# A nanobody against a Paraglaciecola transcriptional regulator

The starting design was a nanobody that sat against a Paraglaciecola transcriptional regulator using all three CDR loops and part of its framework.

Target sequence: MHLRTRKVIRKPEIKALTGLSNTSYFEQINKGLTVPFFSIGARAVAVYEDEITTVTTARAAGKSDDELREIVKALIKLREQSANDLFKHLAA

Starting nanobody, numbered sequentially along the chain: EVQLVESGGGLVQAGGSLRLFCAASGFTVDDYWMAWLRQAPGKRREWVALIEDGGRLRYADSVKDRFTISRDNAKNTVSLQMNSLKPEDTAIYFCARIDARRRVLWGQGTQVTVSS

This is the structural model for those sequences.
């Protein structure tokens, strides 16, 4: 049985989905308007595709920057909770 | 048929390094979440490191920047490189496979002992 996973995407796919240059994507991170990267190796970074889709959909729906900051905070919180819930089950 | 076998444990001095290996048979490691957990005597089992099937790496705060989880798809193994070892890292280390229904396949464990 194959574990169902969230798809990770790297900078070229992020650029394709968002239309942002790497520099513009980092500026959005600094403003709290998109998700930061996580490690997938020694020098490799990624984000979840569903996170990028969530942010781009919210922008297309006309959400304000403040609304986007709240969405991004929720996405980051979800990243932390997914592994924590698993490890509660494993530690018992 | 389906099993995990840990190896590479042993006795090492504080500040030293060890590399643990987890050999999988009966399935492909990159199709699952693979994790290392550890249990010290008299303590609860705790997680150490996780590699998701998409490649995301996660570490417990106590081992971050000292331990590295990786997988070798050609050998169908998961490894844990442990650097800057401390006496508090002494434990039995277990490899685990986690599937989509959160069912866990455990290895037998390998002992790591860090002397001061």
């Amino acid at each position: 049985m194959h574990l169902r996973t969230r798809k990770v995407i790297r900078k070229p796919e992020i650029k394709a989905l968002t239309g942002l240059s790497n520099t513009s994507y980092f500026e959005q991170i600094n403003k709290g308007l998109t998700v930061p990267f996580f490690s997938i190796g020694a020098r490799a970074v990624a984000v979840y595709e569903d996170e990028i889709t969530t942010v781009t959909t919210a922008r297309a729906a006309g959400k304000s920057d403040d609304e986007l900051r709240e969405i991004v905070k929720a996405l980051i919180k979800l990243r932390e909770q997914s592994a924590n819930d698993l490890f509660k089950h494993l530690a018992a | 048929e389906v099993q995990l076998v840990e190896s590479g444990g042993g006795l090492v001095q504080a500040g030293g390094s060890l590399r643990l290996f987890c050999a999988a048979s009966g399935f492909t490691v990159d199709d699952y979440w693979m994790a290392w957990l550890r249990q010290a005597p008299g303590k609860r089992r705790e997680w150490v490191a996780l590699i998701e099937d998409g490649g995301r790496l996660r570490y417990a705060d106590s081992v971050k920047d000292r331990f590295t989880i990786s997988r070798d798809n050609a050998k169908n193994t998961v490894s844990l490189q442990m650097n800057s070892l401390k006496p508090e890292d002494t434990a039995i280390y277990f490899c685990a496979r986690i599937d989509a229904r959160r069912r866990v396949l455990w290895g037998q464990g390998t002992q790591v002992t860090v002397s001061s």

The binder's CDR2 lay along a target strand, where Leu57 paired backbones with target Ser39. Nearby, binder Glu52 and Arg56 hydrogen-bonded to target Tyr48. Along a target helix, Leu86, Phe87 and Leu90 met the binder's Trp33, Leu37, Trp47, Leu50, Ile98, Val104 and Trp106. Binder Trp33 and Asp53 reached the target's N-terminal loop.

Every structure and outcome here was computed, and none was confirmed by experiment.

## Step 1: G54W and V104Y

Predicted affinity after G54W and V104Y was greatly reduced. Gly54 in CDR2 had grazed target Val8, and Val104 in CDR3 had rested on target Leu90. The variant found no reliable pose, perhaps because one or both rings lacked room.

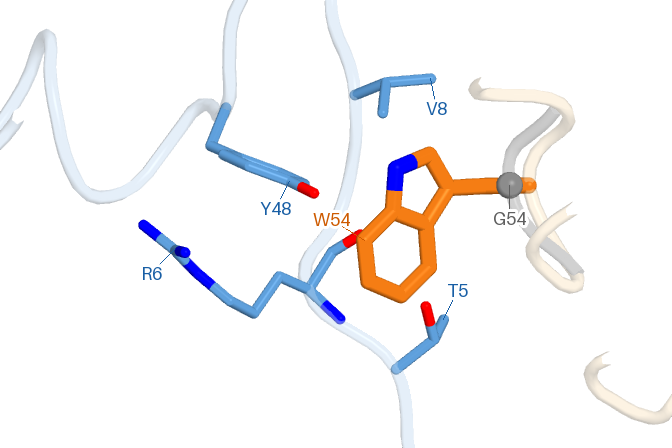
G54W laid onto the earlier pose near target Thr5, Arg6, Val8 and Tyr48, with the old side chain gray, the new orange and the target blue. Only one of the repeated predictions is pictured each time, with dashes for its possible hydrogen bonds; a bond that most other predictions lack is treated as absent in the text.

## Step 2: R56Y and R102E

With R56Y and R102E, modelled binding was far worse than that of the running best. Arg56 had lain against target Phe38 and Tyr48, while Arg102 in CDR3 only brushed target Leu86. Both positive charges went, and without a dependable pose neither mutation could be singled out.

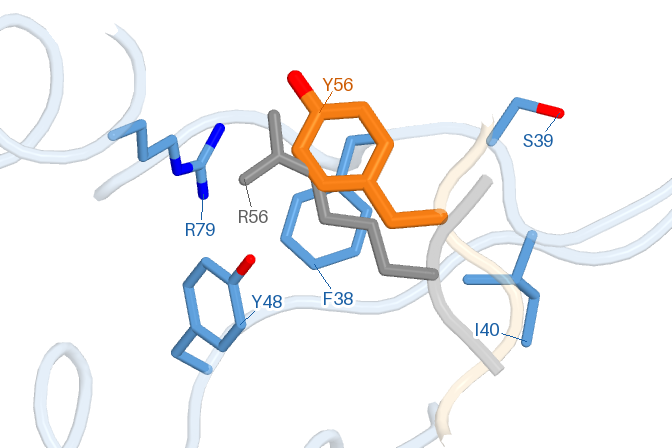
R56Y near target Phe38, Tyr48 and Arg79.

## Step 3: D31E and R58G

Introduced together, D31E and R58G were a predicted setback for binding. Asp31 in CDR1 had been marginal, and Glu31 made no lasting contact. Arg58 in CDR2 had hydrogen-bonded to the target's Arg79 backbone and leaned on its Ala83, neither of which glycine could reach. Binder Trp106 also left target Leu90.

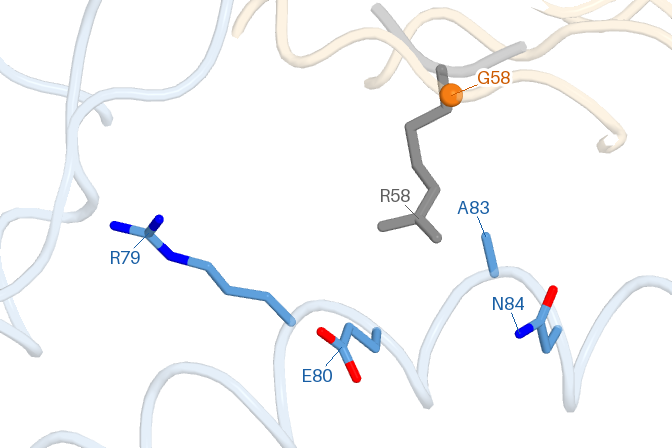
R58G near target Arg79, Glu80 and Ala83.

## Step 4: R58A and R102Y

For R58A with R102Y, the computed verdict was a severely impaired binder. Alanine was too short to replace Arg58's bond to the target backbone, and tyrosine brought a rigid ring to the edge of the site. No trustworthy pose emerged to show which mattered.

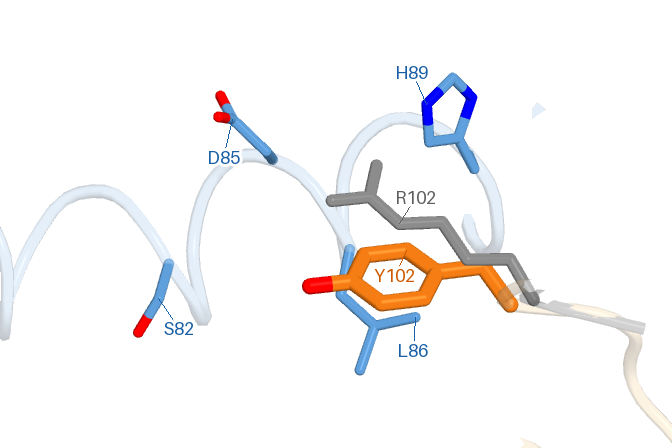
R102Y laid onto the earlier pose near target Asp85, Leu86 and His89.

## Step 5: D53S and A100S

Against the running best, D53S with A100S had the advantage in predicted binding, and both were carried forward. Ser53 in CDR2 kept Asp53's hydrogen bond to target Thr5 without the charge. Ala100 in CDR3 had only skimmed the target's N-terminus, whereas Ser100 paired backbones with target Leu3.

Binder Arg101 also settled on target His2, and Arg102's backbone bonded to target His89. A better-seated CDR3 may have explained the gain.

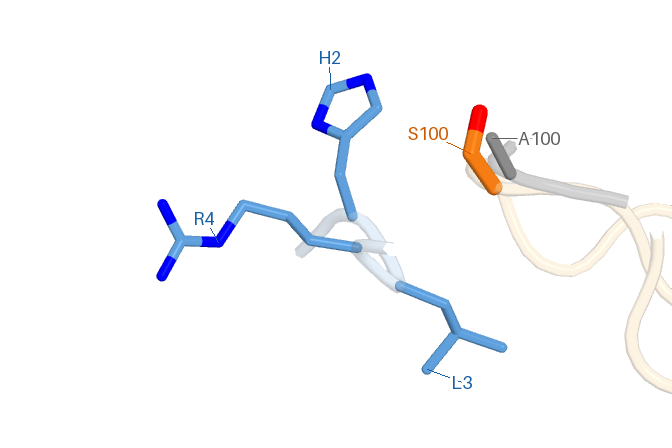
A100S near target His2, Leu3 and Arg4.

## Step 6: R58H and S100V

After R58H and S100V, expected affinity was roughly maintained, and the running best stood. His58 rested on target Phe87, giving up Arg58's contacts, which by now included a salt bridge to target Glu80. Val100 kept the backbone bond and packed against target His2 and Leu3. New packing may have offset the lost polar contacts.

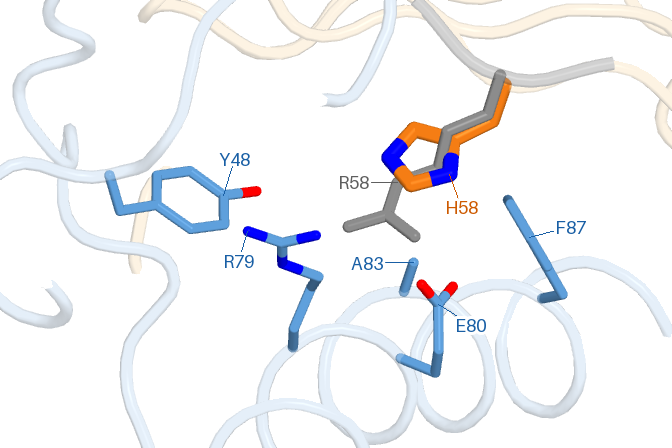
R58H near target Arg79, Glu80, Ala83 and Phe87.

## Step 7: E52Y and S100G

Predicted affinity fell sharply after E52Y and S100G. Glu52 had hydrogen-bonded to target Tyr48, and Ser100 to the target's Leu3 backbone. No convincing pose remained. Tyrosine may have crowded CDR2, or glycine may have loosened CDR3.

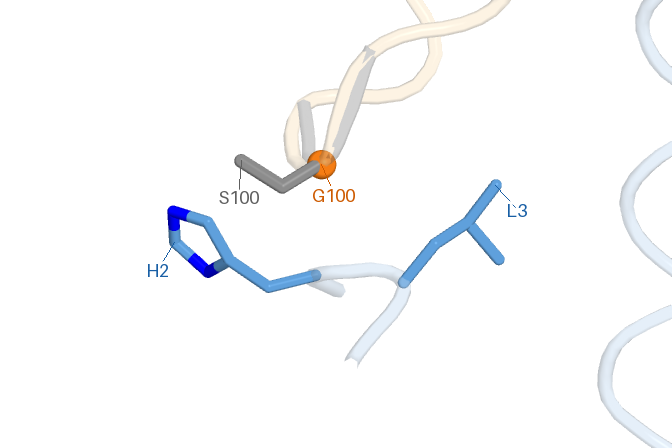
S100G laid onto the earlier pose near target His2 and Leu3.

## Step 8: R56K and R102K

Modelled binding with R56K and R102K was worse than that of the running best. Lys56 still lay against target Phe38 and Tyr48 but lacked Arg56's salt bridge to target Glu80. Lys102 stayed on target Leu3 and added Leu86, while losing the bond to the target's Met1 backbone. Keeping the charges had not kept arginine's polar contacts.

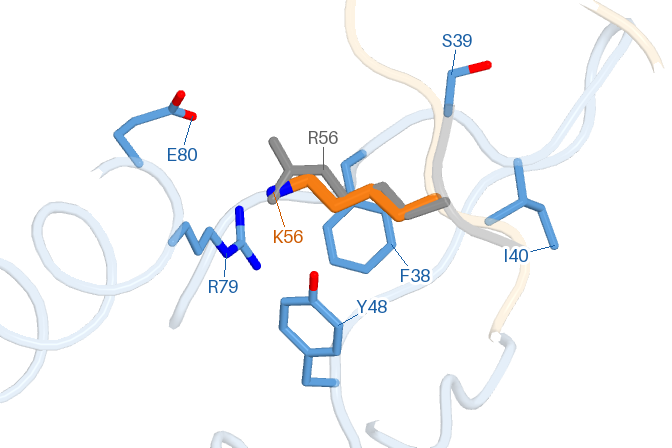
R56K near target Phe38, Tyr48, Arg79 and Glu80.

## Step 9: L50F and L57V

In CDR2, L50F and L57V were a setback for computed binding. Phe50 extended Leu50's contact from target Phe87 to Leu86, and Val57 preserved the pairing with target Ser39. However, binder Arg56 stopped packing against target Tyr48, which may have outweighed the added hydrophobic contact.

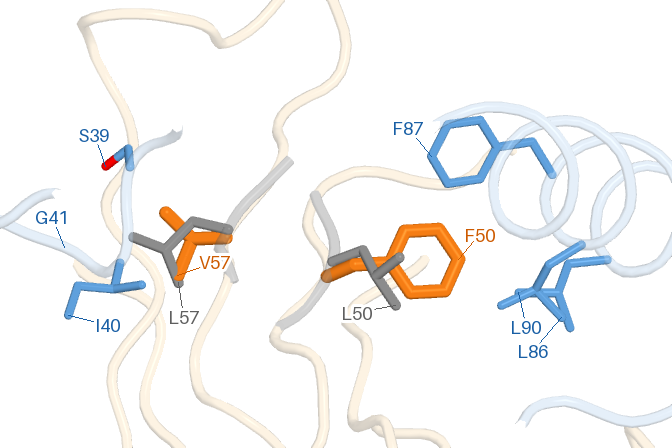
L57V and L50F near target Ser39, Ile40, Leu86 and Phe87.

## Step 10: L50I and E52S

The L50I and E52S variant was predicted to be a badly impaired binder. Ile50 still met target Phe87, but the shorter Ser52 lost Glu52's hydrogen bond to target Tyr48. Binder Arg56 slipped off that ring too, again suggesting that the hold on it mattered.

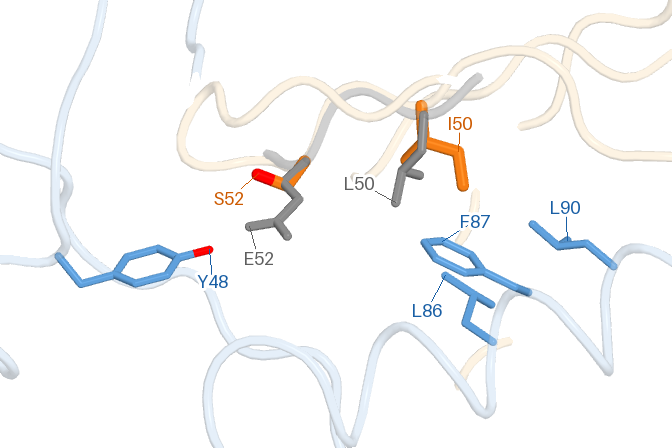
L50I and E52S near target Tyr48 and Phe87.

## Step 11: G54D and R58K

With G54D and R58K, the running best held a large advantage in predicted binding. Gly54 had sat at the fringe of target Thr5, Arg6 and Val8, and Arg58 had engaged target Arg79, Glu80 and Ala83. The pose became uncertain. Aspartate may have strained the loop, or lysine may have been a poor substitute for arginine's forked tip.

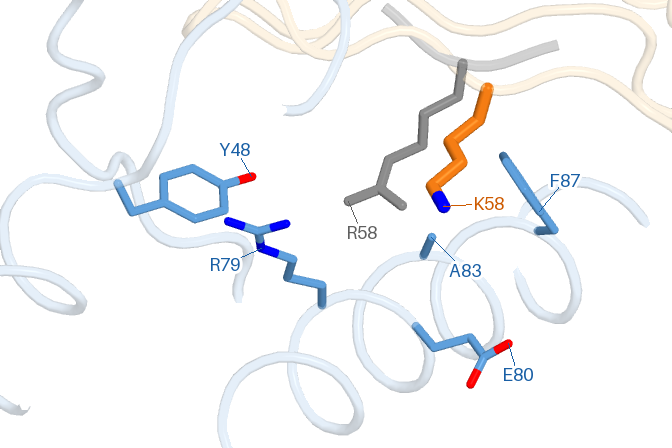
R58K near target Arg79, Glu80 and Ala83.

## Step 12: R56V and D99W

After R56V and D99W, expected affinity worsened greatly. Valine lacked the length with which Arg56 had spanned target Phe38, Tyr48 and Glu80. Tryptophan added bulk in CDR3, where Asp99 had scarcely met target Leu3. With no settled pose, the cause stayed open.

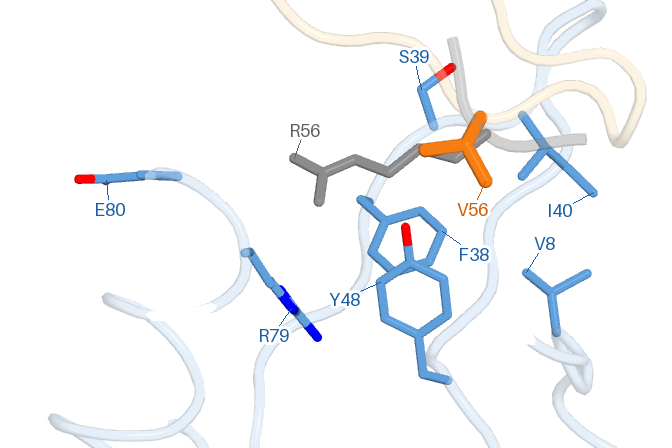
R56V near target Phe38, Tyr48 and Glu80.

## Step 13: W33Y and R102K

Predicted affinity improved after W33Y and R102K, making this the running best. Tyr33 in CDR1 kept Trp33's packing on target Leu3 and Leu86 and added a hydrogen bond to the target's Arg4 backbone, a job suited to its hydroxyl. Lys102 gave up the bond to target Met1 but packed against target His89.

Binder Ile98 shifted from target Leu86 to Leu3, Ser53 nestled against target Thr5, and the salt bridges to target Glu80 disappeared. R102K had also appeared in the unfavorable step 8, which hinted at Tyr33's role without isolating it.

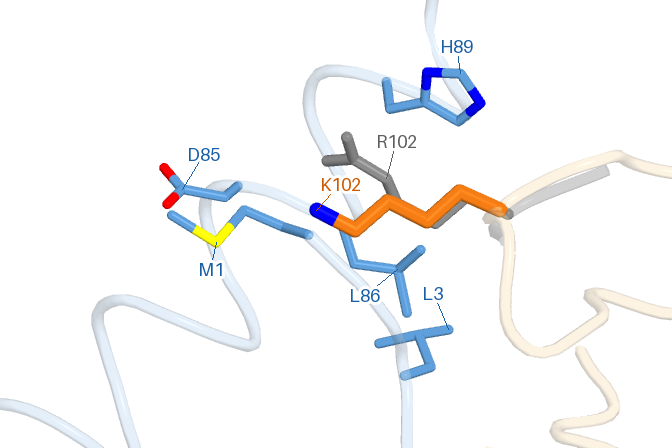
R102K near target Met1, Leu3 and His89.

## Step 14: Y33W and S100A

With the reversions Y33W and S100A, modelled binding was worse than that of the running best. Trp33 kept the packing but lost the bond to target Arg4, a plausible cause. Ala100 still paired with target Leu3, so that bond did not require serine. The salt bridges to target Glu80 returned without rescuing the design.

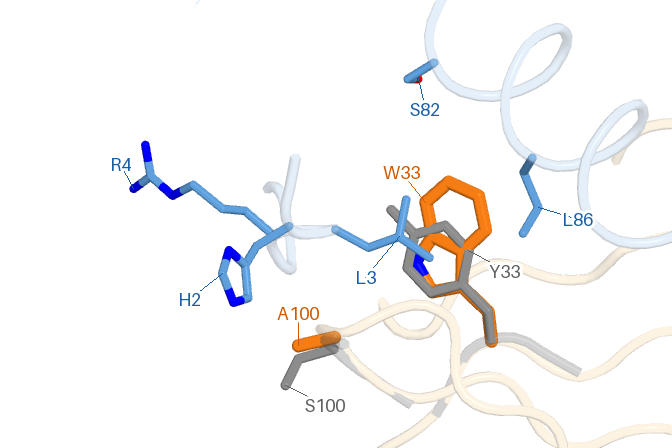
Y33W and S100A near target Leu3, Arg4 and Leu86.

## Step 15: I98T and R101E

In CDR3, I98T and R101E were a major predicted setback for binding. The smaller, polar Thr98 touched target Leu86 instead of Leu3 and Leu90, and Glu101 lost Arg101's contact with target His2. Binder Lys102 also left target Leu3, suggesting a loosened grip on the N-terminus.

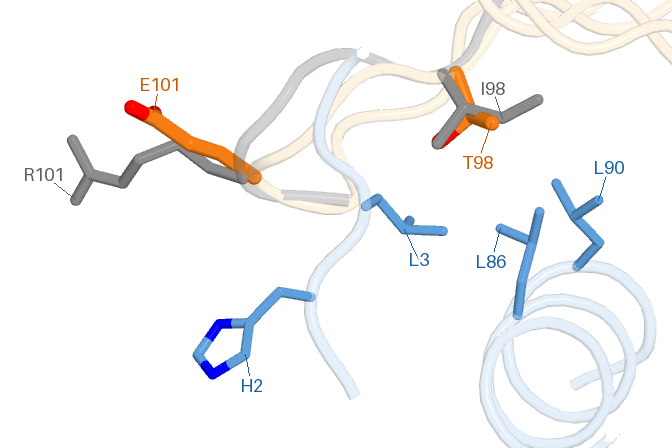
I98T and R101E near target His2, Leu3, Leu86 and Leu90.

## Step 16: G54K and R101Y

For G54K with R101Y, the computed verdict was a heavily impaired binder. Tyr101 kept the contact with target His2, and Lys54 packed against target Thr5 and Val8. Yet binder Ser53 lost its hold on target Thr5, and Ile98 left target Leu3. The new lysine may have displaced more useful contacts.

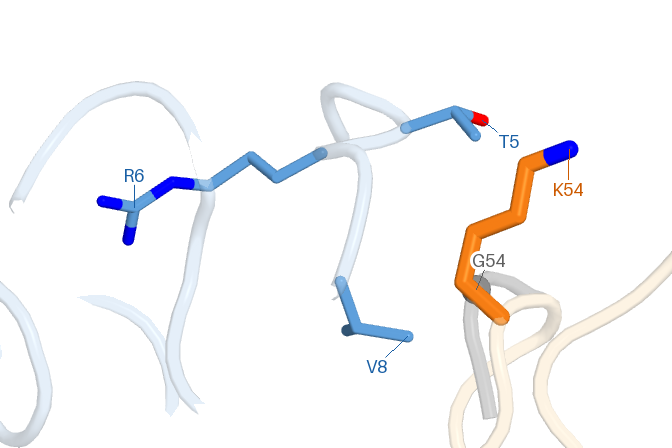
G54K near target Thr5, Arg6 and Val8.

## Step 17: S53T and D99I

Against S53T with D99I, the running best was far ahead in predicted binding. Thr53 preserved Ser53's contacts with target Thr5. Unlike the marginal Asp99, Ile99 packed on target His2 and took over the backbone bond to target Leu3 from binder Ser100. This apparent slip in register came with binder Tyr33 and Leu50 leaving target Leu86.

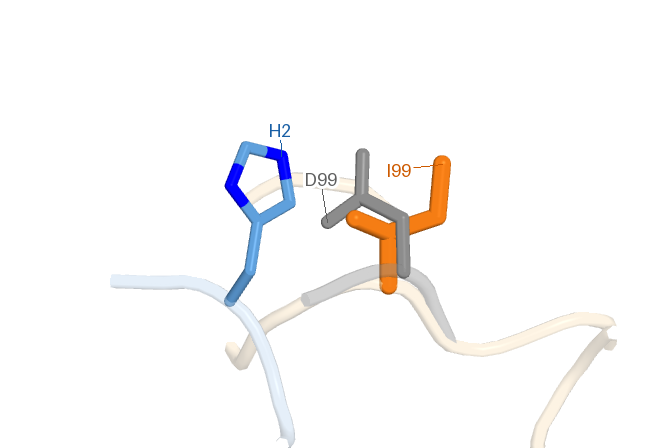
D99I near target His2.

## Step 18: I98P and S100P

Expected affinity worsened steeply after I98P and S100P. Pro98 kept target Leu90 but exchanged Leu3 for Leu86. Pro100, lacking a backbone NH, touched target Leu3 without hydrogen-bonding to it. Binder Tyr33 lost its bond to target Arg4, and Arg56 left target Tyr48, so the disturbance seemed to spread beyond CDR3.

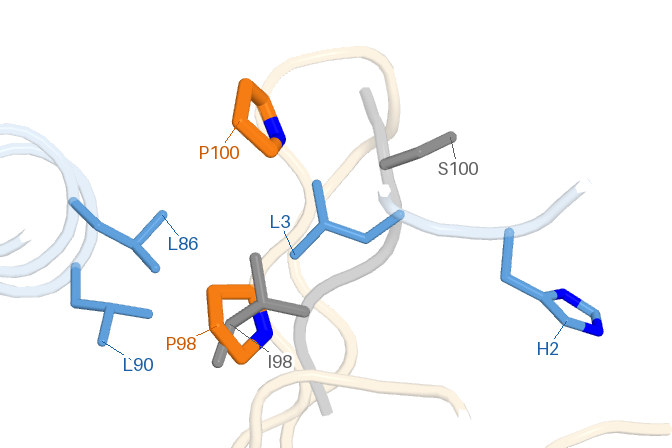
I98P and S100P near target Leu3, Leu86 and Leu90.

## Step 19: G55I and R56N

Predicted affinity after G55I and R56N was greatly reduced. Gly55 in CDR2 had skirted target Ser39 and Ile40, beside Arg56's contacts with target Phe38 and Tyr48. No credible pose was found. Branched isoleucine may have distorted the turn, or asparagine may have been too short.

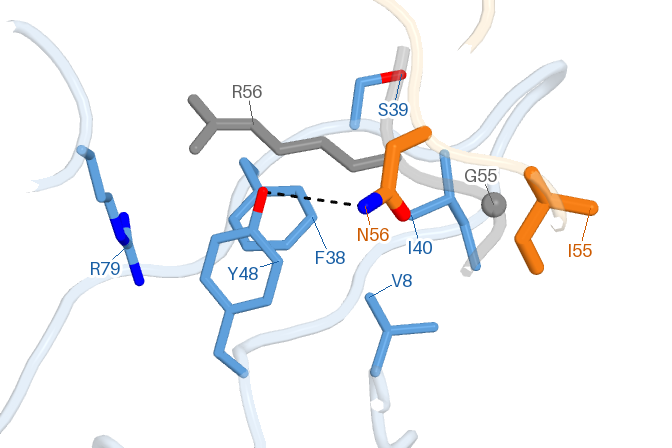
R56N and G55I near target Phe38, Ser39, Ile40 and Tyr48.

## The final design

The best design came from step 13 and carried W33Y, D53S, A100S and R102K. It had a confidently modelled interface and far better predicted binding than the start.

Final sequence: EVQLVESGGGLVQAGGSLRLFCAASGFTVDDYYMAWLRQAPGKRREWVALIESGGRLRYADSVKDRFTISRDNAKNTVSLQMNSLKPEDTAIYFCARIDSRKRVLWGQGTQVTVSS

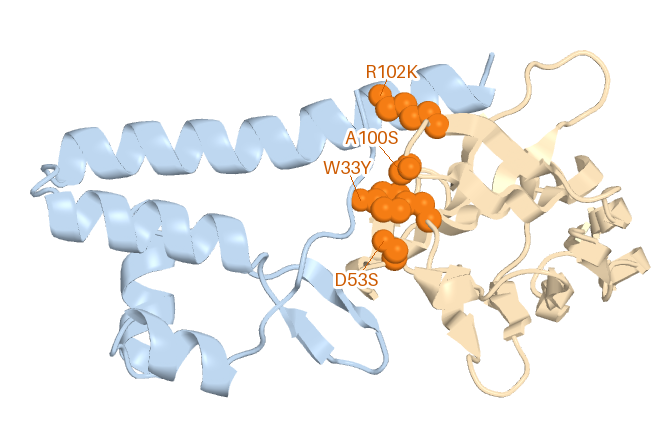
The whole final complex, with the target pale blue, the binder pale orange and the side chains that differ from the start as orange spheres.

## What this target wanted

Because mutations came in pairs, the preferences at single positions remained inferences.

Along the target's Leu86, Phe87 and Leu90, the predictions favored a hydrophobic face built from binder Leu37, Trp47, Leu50, Ile98 and Val104. At the target's N-terminal loop, they favored Tyr33 for combining packing with a hydrogen bond, a small polar Ser53 beside target Thr5, and a backbone at position 100 able to pair with target Leu3. Binder Arg101 and Lys102 packed along this edge, against target His2, Leu3 and His89.

Around target Tyr48, the predictions favored keeping binder Glu52 as a hydrogen-bond partner and Arg56 for its long reach, with Leu57 paired to the target strand. Arg58 bridged to the target helix, although histidine was tolerated there alongside Val100.

The changes to avoid, by these predictions, were side chains added at Gly54 or Gly55, shorter residues at 52 or 56, hydrophobic bulk at 99, and prolines at 98 and 100. Salt bridges to target Glu80 proved dispensable. The better-ranked designs held the target's N-terminal loop, Tyr48 and hydrophobic helix face all at once.